# Side-chain variants of an antibody Fv against a thioredoxin-like protein

The starting design was an antibody Fv, with heavy (HC) and light (LC) variable domains, modelled against a thioredoxin-like protein from Mucoromycotina. All structures and effects described here were computed, not measured. Residues are numbered sequentially along each chain, not by an antibody scheme.

Target: MSFRPPKTLPILSLFHSAKIPQSRAAFELLQHKQRRPDGGDAYRLDIIDEQEPPTKDQLRQIAEFLPAKGQESPWRRMVKPEAPFQDGSEVAKLLHDQPSLLQRPLVVDWSLGRAAIGQPNLDDIQSLISERLQQKD

Starting design: VH: QVQLVQSGAEVKKPGASVKVSCKASGYTFTEYFMHWVRQAPGQGLEWMGRILPKYGYAKYAPRLQDRVTMTRDTSTSTVYMELSSLRSEDTAVYYCARLSSGDKRGYWGQGTTVTVSS VL: DVVMTQSPLSLPVTLGQPASISCKSSQSLLNPFLGWGFHWFQQRPGQSPRRLIYKISDRDSGVPDRFSGSGSGTDFTLKISRVEAEDVGVYYCMQKWGDTYTFGQGTRLEIK

Predicted structure:
């Protein structure tokens, strides 16, 4: 038998801001979709408030999880346009100092290696949720 | 400046319930999780749960899930922790805390002593 | 259902000497970056706890640089390069695991 860790529900993280309409809608969507028709949950939902920026290691992983989008750097996509920086190595300190500069909502499926930003709309987040729900527990 | 002010000490008998309040000020109450942590005499810290006041969305430690309820009143910027079916091992200091990393320090209430004795 | 195990539980140290506190998680992280909610707390005698280190290695405001945190996976360490009298107290690790949190049992630091 291959060695595997104990089975646990996958974790979906929502980097949330209650001030942002798309982020409130993302919370409601994730909470609504969490319950499977058979009565069990499809995932654990981890809501991360505006004061908890991603760590440096999380940011690297999220940058790898974000789908390619033309020539735009995933680091640029994660950070509000008004925030200047030259490369991803600066982003962790930038967000540590000013957590509100993270683009929110940001949803991460750590087990599938997927990430989605809900700006300007929730289409990418809806696709992320659909992919999660297609997985067999 | 951020302040978390808790209700006063309580003495209860086994089988009763206790409800501790934590009034927040100095920040936008609805946007940040509030945690509850307790500490029995001479013992370590035990995480009890957290609540997001905007939605009343709460998650509890599995060991306490059947006995603890967390609520809030957004009009008074107050969170509540209610623990039912009290036992002597529930004797502790109960803290509310805002633990968001962006605070650079976190904020803790002054603590509420709950004593359970027959 | 994560258990955080600290060692040592009691740590007598001579002033000016280094100190090291270990915290080990019972759950191996499937993703090494799930340690984002790993923190160190200090509780001085008679006081509420305070956070020292957040997200493994980031010092909170006003925390002296003699405090440092490191680790990954299941193993995390808090180091004090030179212990001072004000460092007396109990130190706790705490790990976020999804939407739940667990404290270690604490390490009591005392001056010899």
């Amino acid at each position: 038998m291959s060695f595997r860790p104990p089975k646990t529900l996958p974790i979906l993280s929502l980097f949330h801001s209650a001030k942002i309409p798309q982020s409130r809608a993302a919370f409601e969507l994730l909470q609504h979709k969490q319950r499977r028709p058979d009565g069990g949950d499809a995932y654990r939902l981890d809501i991360i408030d505006e004061q908890e920026p991603p760590t440096k290691d999380q940011l690297r992983q999220i940058a790898e999880f974000l789908p390619a989008k033309g020539q735009e750097s995933p680091w640029r996509r994660m950070v509000k346009p008004e925030a200047p920086f030259q490369d991803g190595s600066e982003v962790a300190k930038l967000l540590h100092d000013q957590p509100s500069l993270l683009q929110r909502p940001l949803v991460v499926d750590w087990s599938l290696g997927r990430a989605a930003i809900g700006q300007p709309n929730l289409d990418d987040i809806q696709s992320l949720i659909s992919e999660r729900l297609q997985q067999k527990d | 400046q951020v302040q978390l002010v808790q209700s006063g000490a309580e003495v209860k008998k086994p089988g009763a319930s206790v409800k501790v309040s934590c009034k927040a000020s100095g920040y936008t109450f609805t946007e940040y999780f509030m945690h509850w942590v307790r500490q029995a005499p001479g013992q370590g810290l035990e995480w009890m749960g957290r609540i997001l006041p905007k939605y009343g969305y709460a998650k509890y430690a599995p060991r306490l899930q059947d006995r603890v309820t967390m609520t809030r009143d957004t009009s008074t910027s107050t969170v509540y922790m209610e623990l039912s079916s009290l036992r002597s091992e529930d004797t502790a200091v109960y803290y509310c805390a805002r633990l968001s990393s962006g605070d650079k320090r976190g904020y803790w209430g002054q603590g509420t002593t709950v004593t359970v004795s027959s | 259902d994560v258990v955080m195990t600290q060692s040592p539980l009691s740590l007598p140290v001579t002033l000016g000497q280094p100190a090291s506190i270990s915290c080990k998680s019972s759950q191996s992280l499937l993703n090494p970056f799930l340690g984002w909610g790993f923190h160190w707390f200090q509780q001085r005698p008679g006081q509420s706890p305070r956070r020292l280190i957040y997200k493994i290695s980031d010092r909170d405001s006003g925390v002296p640089d003699r405090f440092s945190g490191s680790g990954s996976g299941t193993d995390f360490t808090l180091k004090i390069s030179r212990v001072e009298a004000e460092d007396v107290g109990v130190y706790y690790c705490m790990q976020k695991w999804g939407d739940t949190y667990t404290f270690g049992q604490g390490t009591r630091l005392e001056i010899k």

The Fv lay across a target strand and the loop following it. Along the strand, LC Asp99 formed a salt bridge with target Arg44, HC Arg50 and LC Lys96 paired with target Asp46, and HC Phe33 and Tyr57 covered target Ile47. HC Ser100 and Gly102 hydrogen-bonded to Asp49 and Gln51, respectively, in the target loop. On one flank, HC Tyr55 and Tyr57 met the target's helical Phe27; on the other, CDR-L1 rested against the helix bearing target Gln58 and Gln61.

## Round 1: HC glutamate 31 to methionine and HC aspartate 103 to threonine

For predicted binding to the target, this pair of swaps was harmful relative to the starting design, which remained the parent. HC Glu31 in CDR-H1 had formed a salt bridge with target Lys19, whereas HC Asp103 in CDR-H3 only grazed target Gln51. The variant could not be placed reliably. Methionine cannot replace the lost charge pair, a plausible cause, although the swaps were not separated.

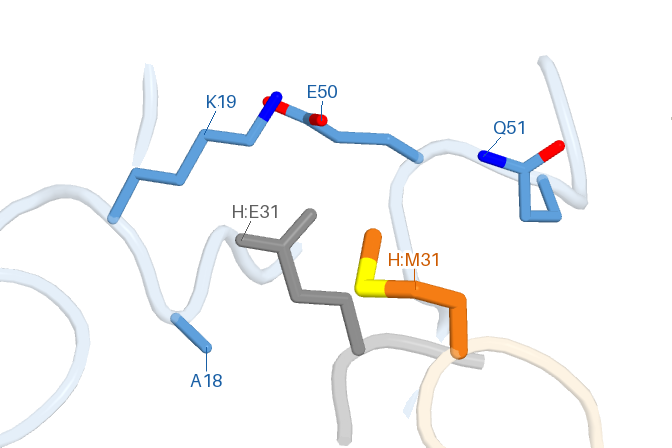
HC glutamate 31 to methionine near target Lys19 and Glu50, with the old side chain gray, the new one orange and target residues blue. Here and below, any dashes link polar atoms that lie close in one sampled model; the text counts only contacts that most of the models share.

## Round 2: LC aspartate 99 to threonine

The LC Thr99 mutant was expected to bind the target far less avidly than the parent. The CDR-L3 aspartate had paired with target Arg44, and no dependable pose emerged without it. Threonine can hydrogen-bond but carries no charge, suggesting that the carboxylate itself mattered.

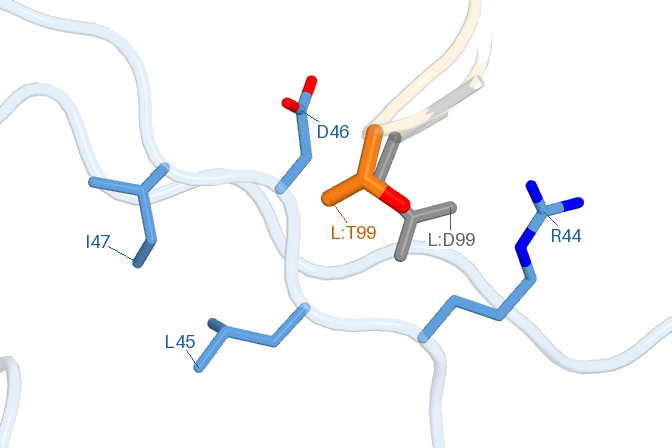
LC aspartate 99 to threonine, laid onto the parent's pose beside target Arg44 and Asp46.

## Round 3: HC aspartate 103 to methionine, LC tyrosine 54 to asparagine and LC tyrosine 101 to leucine

In the prediction, these swaps rendered the Fv much less potent at binding the target, and they were dropped. LC Tyr54, a framework residue, had lain against target His96 and hydrogen-bonded to it. HC Asp103 was peripheral, and LC Tyr101 in CDR-L3 had no persistent target contact. Asparagine may have been too short to reach the histidine, but the new pose was uncertain and any of the swaps could have contributed.

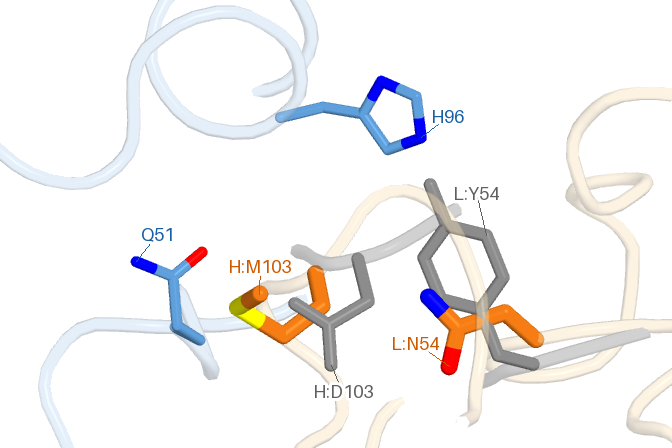
LC tyrosine 54 to asparagine and HC aspartate 103 to methionine, laid onto the parent's pose near target Gln51 and His96.

## Round 4: HC leucine 52 to valine

The model indicated that valine at HC position 52 greatly weakened the interface. The CDR-H2 leucine had only brushed target Ile47, and the variant had no trustworthy pose, so the contacts did not explain a loss this large. The shorter, beta-branched valine may have disturbed the loop carrying HC Tyr55 and Tyr57.

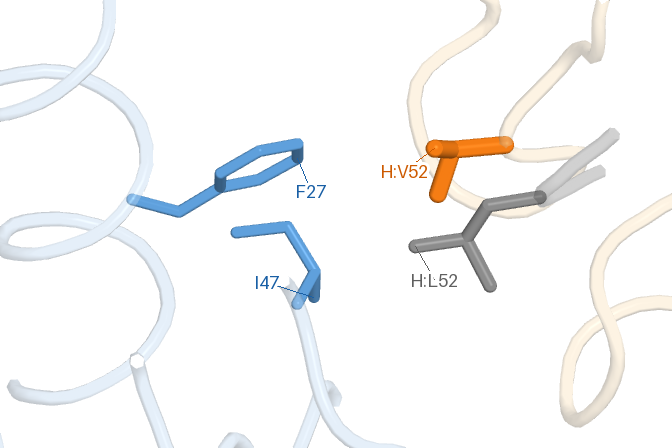
HC leucine 52 to valine beside target Phe27 and Ile47.

## Round 5: HC serine 100 to valine and LC leucine 34 to histidine

For computed binding, these swaps were very harmful. HC Ser100 in CDR-H3 had hydrogen-bonded to target Asp49, and LC Leu34 in CDR-L1 had rested on target Trp110. Valine lacks the hydroxyl, and histidine puts a polar ring into a hydrophobic contact. Either could have accounted for the loss, and the variant's own contacts were unresolved.

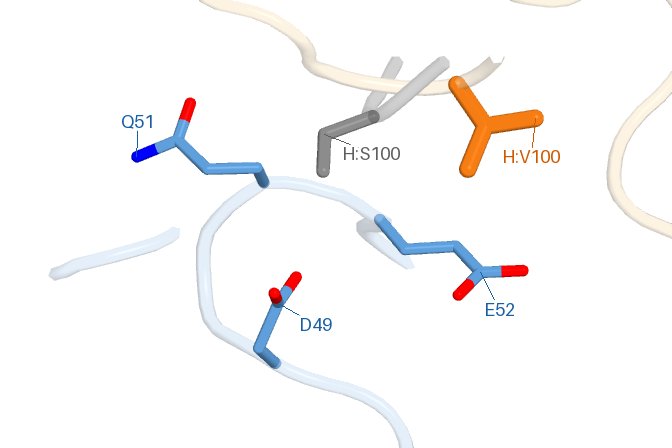
HC serine 100 to valine near target Asp49, Gln51 and Glu52.

## Round 6: HC tyrosine 57 to isoleucine

The HC Ile57 mutant was predicted to bind much less avidly than the parent. The CDR-H2 tyrosine had spanned target Phe27 and Ile47, linking helix and strand, while isoleucine yielded no convincing placement. Hydrophobicity alone seemed insufficient, perhaps because this patch required the reach and flat face of a ring.

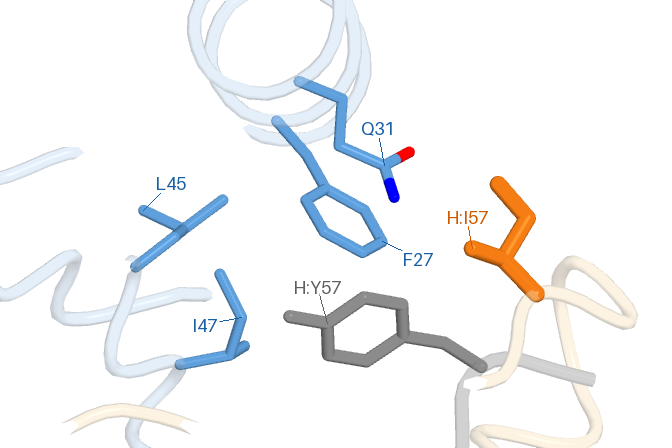
HC tyrosine 57 to isoleucine among target Phe27, Gln31, Leu45 and Ile47.

## Round 7: HC serine 100 to histidine

Histidine at HC position 100 rendered the Fv far less potent in modelled binding. The serine's hydrogen bond to target Asp49 gave way to an undetermined pose. Histidine can also donate a hydrogen bond, so size or geometry was the likelier problem. A need for a small polar residue would also fit the valine variant of round 5.

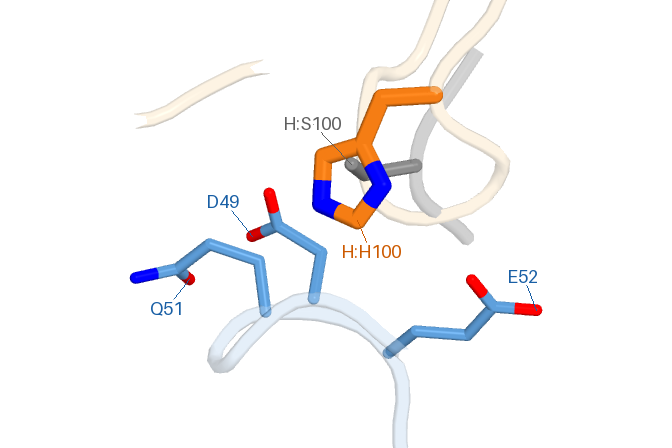
HC serine 100 to histidine near target Asp49, Gln51 and Glu52.

## Round 8: HC lysine 104 to histidine and LC aspartate 99 to lysine

According to the model, this pair sharply weakened the interface and left the pose unsettled. HC Lys104 in CDR-H3 had made no lasting target contact, whereas the LC swap replaced the partner of target Arg44 with a like charge. Loss of that salt bridge was the simplest reading, consistent with round 2, though the HC swap could not be excluded.

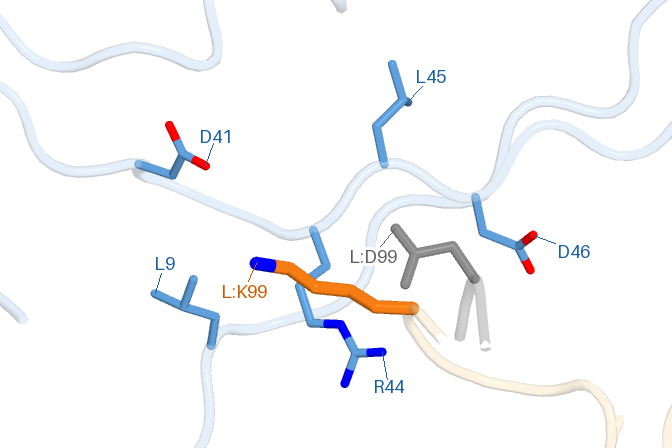
LC aspartate 99 to lysine, laid onto the parent's pose near target Asp41, Arg44 and Asp46.

## Round 9: LC leucine 30 to phenylalanine, LC tyrosine 54 to glutamine and LC aspartate 99 to arginine

For predicted binding, this combination was severely harmful. LC Leu30 in CDR-L1 had merely skimmed target Thr8, but the other swaps removed the ring against target His96 and the acid facing target Arg44. No reliable complex showed what replaced them. The result agreed with a preference for an acid at LC position 99 without isolating it.

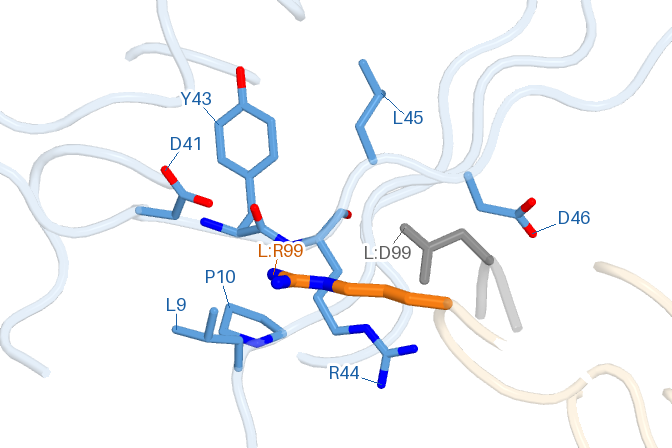
LC aspartate 99 to arginine, laid onto the parent's pose near target Asp41, Arg44 and Asp46.

## Round 10: HC tyrosine 57 to arginine and LC lysine 55 to tyrosine

This double mutant was expected to bind far less avidly than the parent, which was still the starting design. LC Lys55 in CDR-L2 had hydrogen-bonded to the backbone of target Pro53 and leaned on target Thr55. At HC position 57, arginine, like isoleucine, offered no aromatic ring to target Phe27 and Ile47. The variant's placement was unclear, and the loss could not be divided between the swaps.

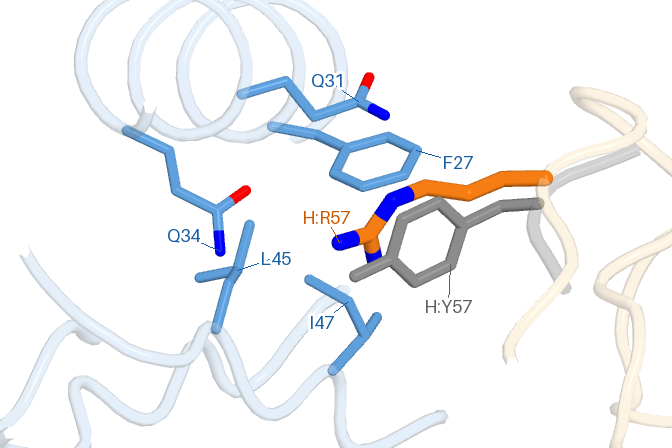
HC tyrosine 57 to arginine near target Phe27, Gln31 and Ile47.

## Round 11: HC aspartate 103 to lysine

Lysine at HC position 103 rendered the Fv more potent in predicted binding, and this variant became the parent. Where aspartate had grazed only target Gln51, lysine also lightly reached target His96 and Asp97. Elsewhere, LC Lys55 lost its packing against target Thr55. No new salt bridge appeared, but a positive charge plausibly suited the neighbourhood of target Asp97 better than a negative one.

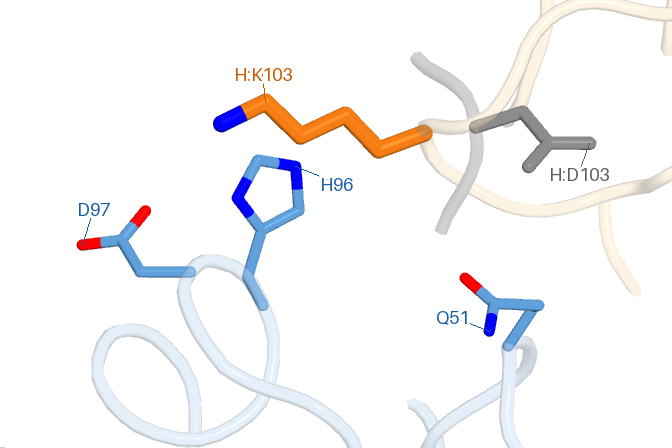
HC aspartate 103 to lysine near target Gln51, His96 and Asp97.

## Round 12: HC arginine 50 to leucine and LC glycine 98 to alanine

The model indicated that these swaps strengthened the interface, and both were carried forward. In CDR-H2, HC Leu50 gave up the arginine's salt bridge with target Asp46 and made no stable contact. In CDR-L3, LC Ala98 settled against target Ile11, which glycine had scarcely reached, setting a methyl group on a hydrophobic strand residue.

HC Ser101 also gained a hydrogen bond to target Asp49, and target Glu52 engaged the HC Gly102 backbone and LC Lys55, while HC Tyr32 stopped packing against target Gln51. This round alone could not apportion the gain.

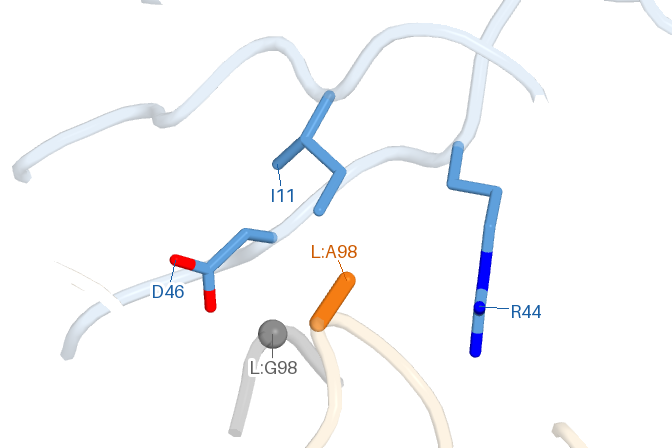
LC glycine 98 to alanine near target Ile11, Arg44 and Asp46.

## Round 13: LC alanine 98 to glycine and LC threonine 100 to valine

For computed binding, these swaps were very harmful relative to the new parent, and neither was kept. LC Val100 packed against target Arg44 more closely than threonine had, but LC Gly98 retained only a glancing contact with target Ile11. The salt bridge from LC Asp99 to target Arg44 and the hydrogen bond from HC Tyr55 to target His16 disappeared. New contacts, including a salt bridge from HC Lys59 to target Asp41, evidently did not compensate.

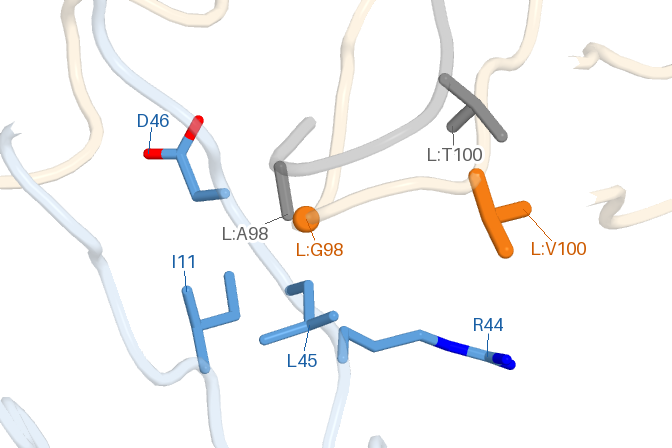
LC alanine 98 to glycine and LC threonine 100 to valine near target Ile11 and Arg44.

## Round 14: LC alanine 98 to glycine

The LC Gly98 mutant was predicted to bind far less avidly than the parent, so alanine stayed. Packing against target Ile11 again faded, and the same bonds to target Arg44 and His16 were lost, although LC Asp99 gained a backbone hydrogen bond with target Leu45. This swap isolated the alanine's importance in a design carrying HC Leu50. Its methyl group probably filled a small space, and may also have stiffened the loop presenting LC Asp99.

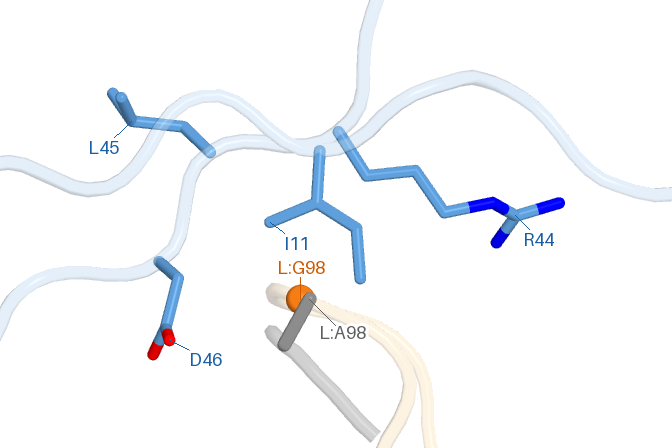
LC alanine 98 to glycine near target Ile11, Arg44, Leu45 and Asp46.

## Round 15: HC phenylalanine 33 to leucine, HC serine 101 to threonine and HC lysine 104 to aspartate

Together these swaps rendered the Fv more potent in modelled binding, and all were retained. HC Phe33 in CDR-H1 had covered target Ile47; leucine instead lay against target Asp49, with a backbone hydrogen bond to it. In CDR-H3, HC Thr101 exchanged the serine's bond to target Asp49 for a backbone pairing with target Gln51 and packing against target Glu52. HC Asp104 made no consistent contact, whereas lysine had rested on target Gln51 in the parent.

HC Tyr32 returned to target Gln51 and HC Leu52 closed onto target Phe27 and Ile47, while target Glu52 lost its bonds to HC Gly102 and LC Lys55. A closer fit along the target loop may have explained the gain, but no single swap could be credited.

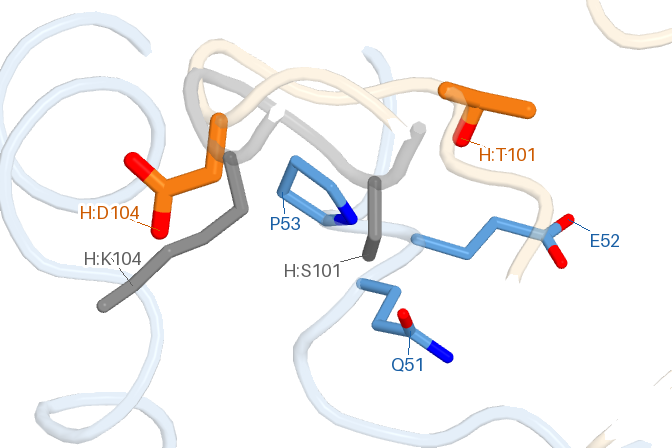
HC serine 101 to threonine and HC lysine 104 to aspartate near target Gln51, Glu52 and Pro53, with the parent laid onto the new pose.

## The resulting design and the target's preferences

The round 15 variant was the best overall, with a confidently predicted interface that ranked far above the start. It carried HC Leu33, Leu50, Thr101, Lys103 and Asp104, together with LC Ala98.

Final design: VH: QVQLVQSGAEVKKPGASVKVSCKASGYTFTEYLMHWVRQAPGQGLEWMGLILPKYGYAKYAPRLQDRVTMTRDTSTSTVYMELSSLRSEDTAVYYCARLSTGKDRGYWGQGTTVTVSS VL: DVVMTQSPLSLPVTLGQPASISCKSSQSLLNPFLGWGFHWFQQRPGQSPRRLIYKISDRDSGVPDRFSGSGSGTDFTLKISRVEAEDVGVYYCMQKWADTYTFGQGTRLEIK

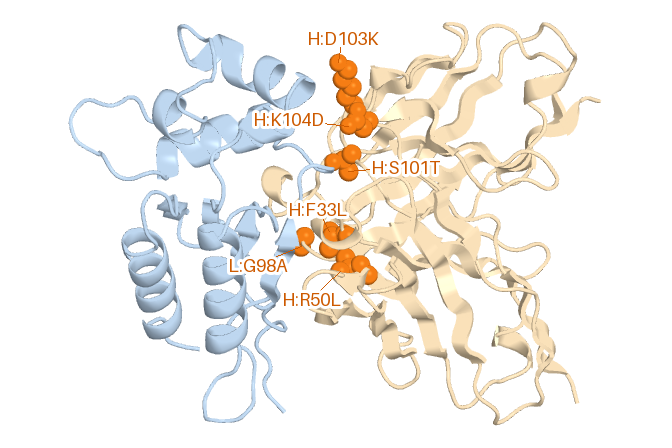
The final complex, with the target pale blue, the Fv pale orange and side chains that differ from the start as orange spheres.

At the target's strands, the predictions favored aspartate at LC position 99 facing target Arg44 and alanine at LC position 98 against target Ile11. Around target Phe27 and Ile47, they favored an aromatic ring at HC position 57 and leucine at HC position 52. The target loop from Asp49 to Glu52 suited a small hydroxyl side chain at HC position 100, with backbone hydrogen bonds from HC positions 101 and 102. Lysine was preferred to aspartate at HC position 103, near target His96 and Asp97.

Other contacts supported the final model but were not tested singly: HC Glu31 on target Lys19, HC Tyr55 on target His16, LC Tyr54 on target His96, LC Lys96 with target Asp46 and Glu52, and the hydrophobic LC Phe33, Leu34 and Trp36 around target Gln58 and Trp110. The predictions argued against a neutral or positive residue at LC position 99, glycine at LC position 98, valine at HC position 52, loss of the ring at HC position 57 and added bulk at HC position 100.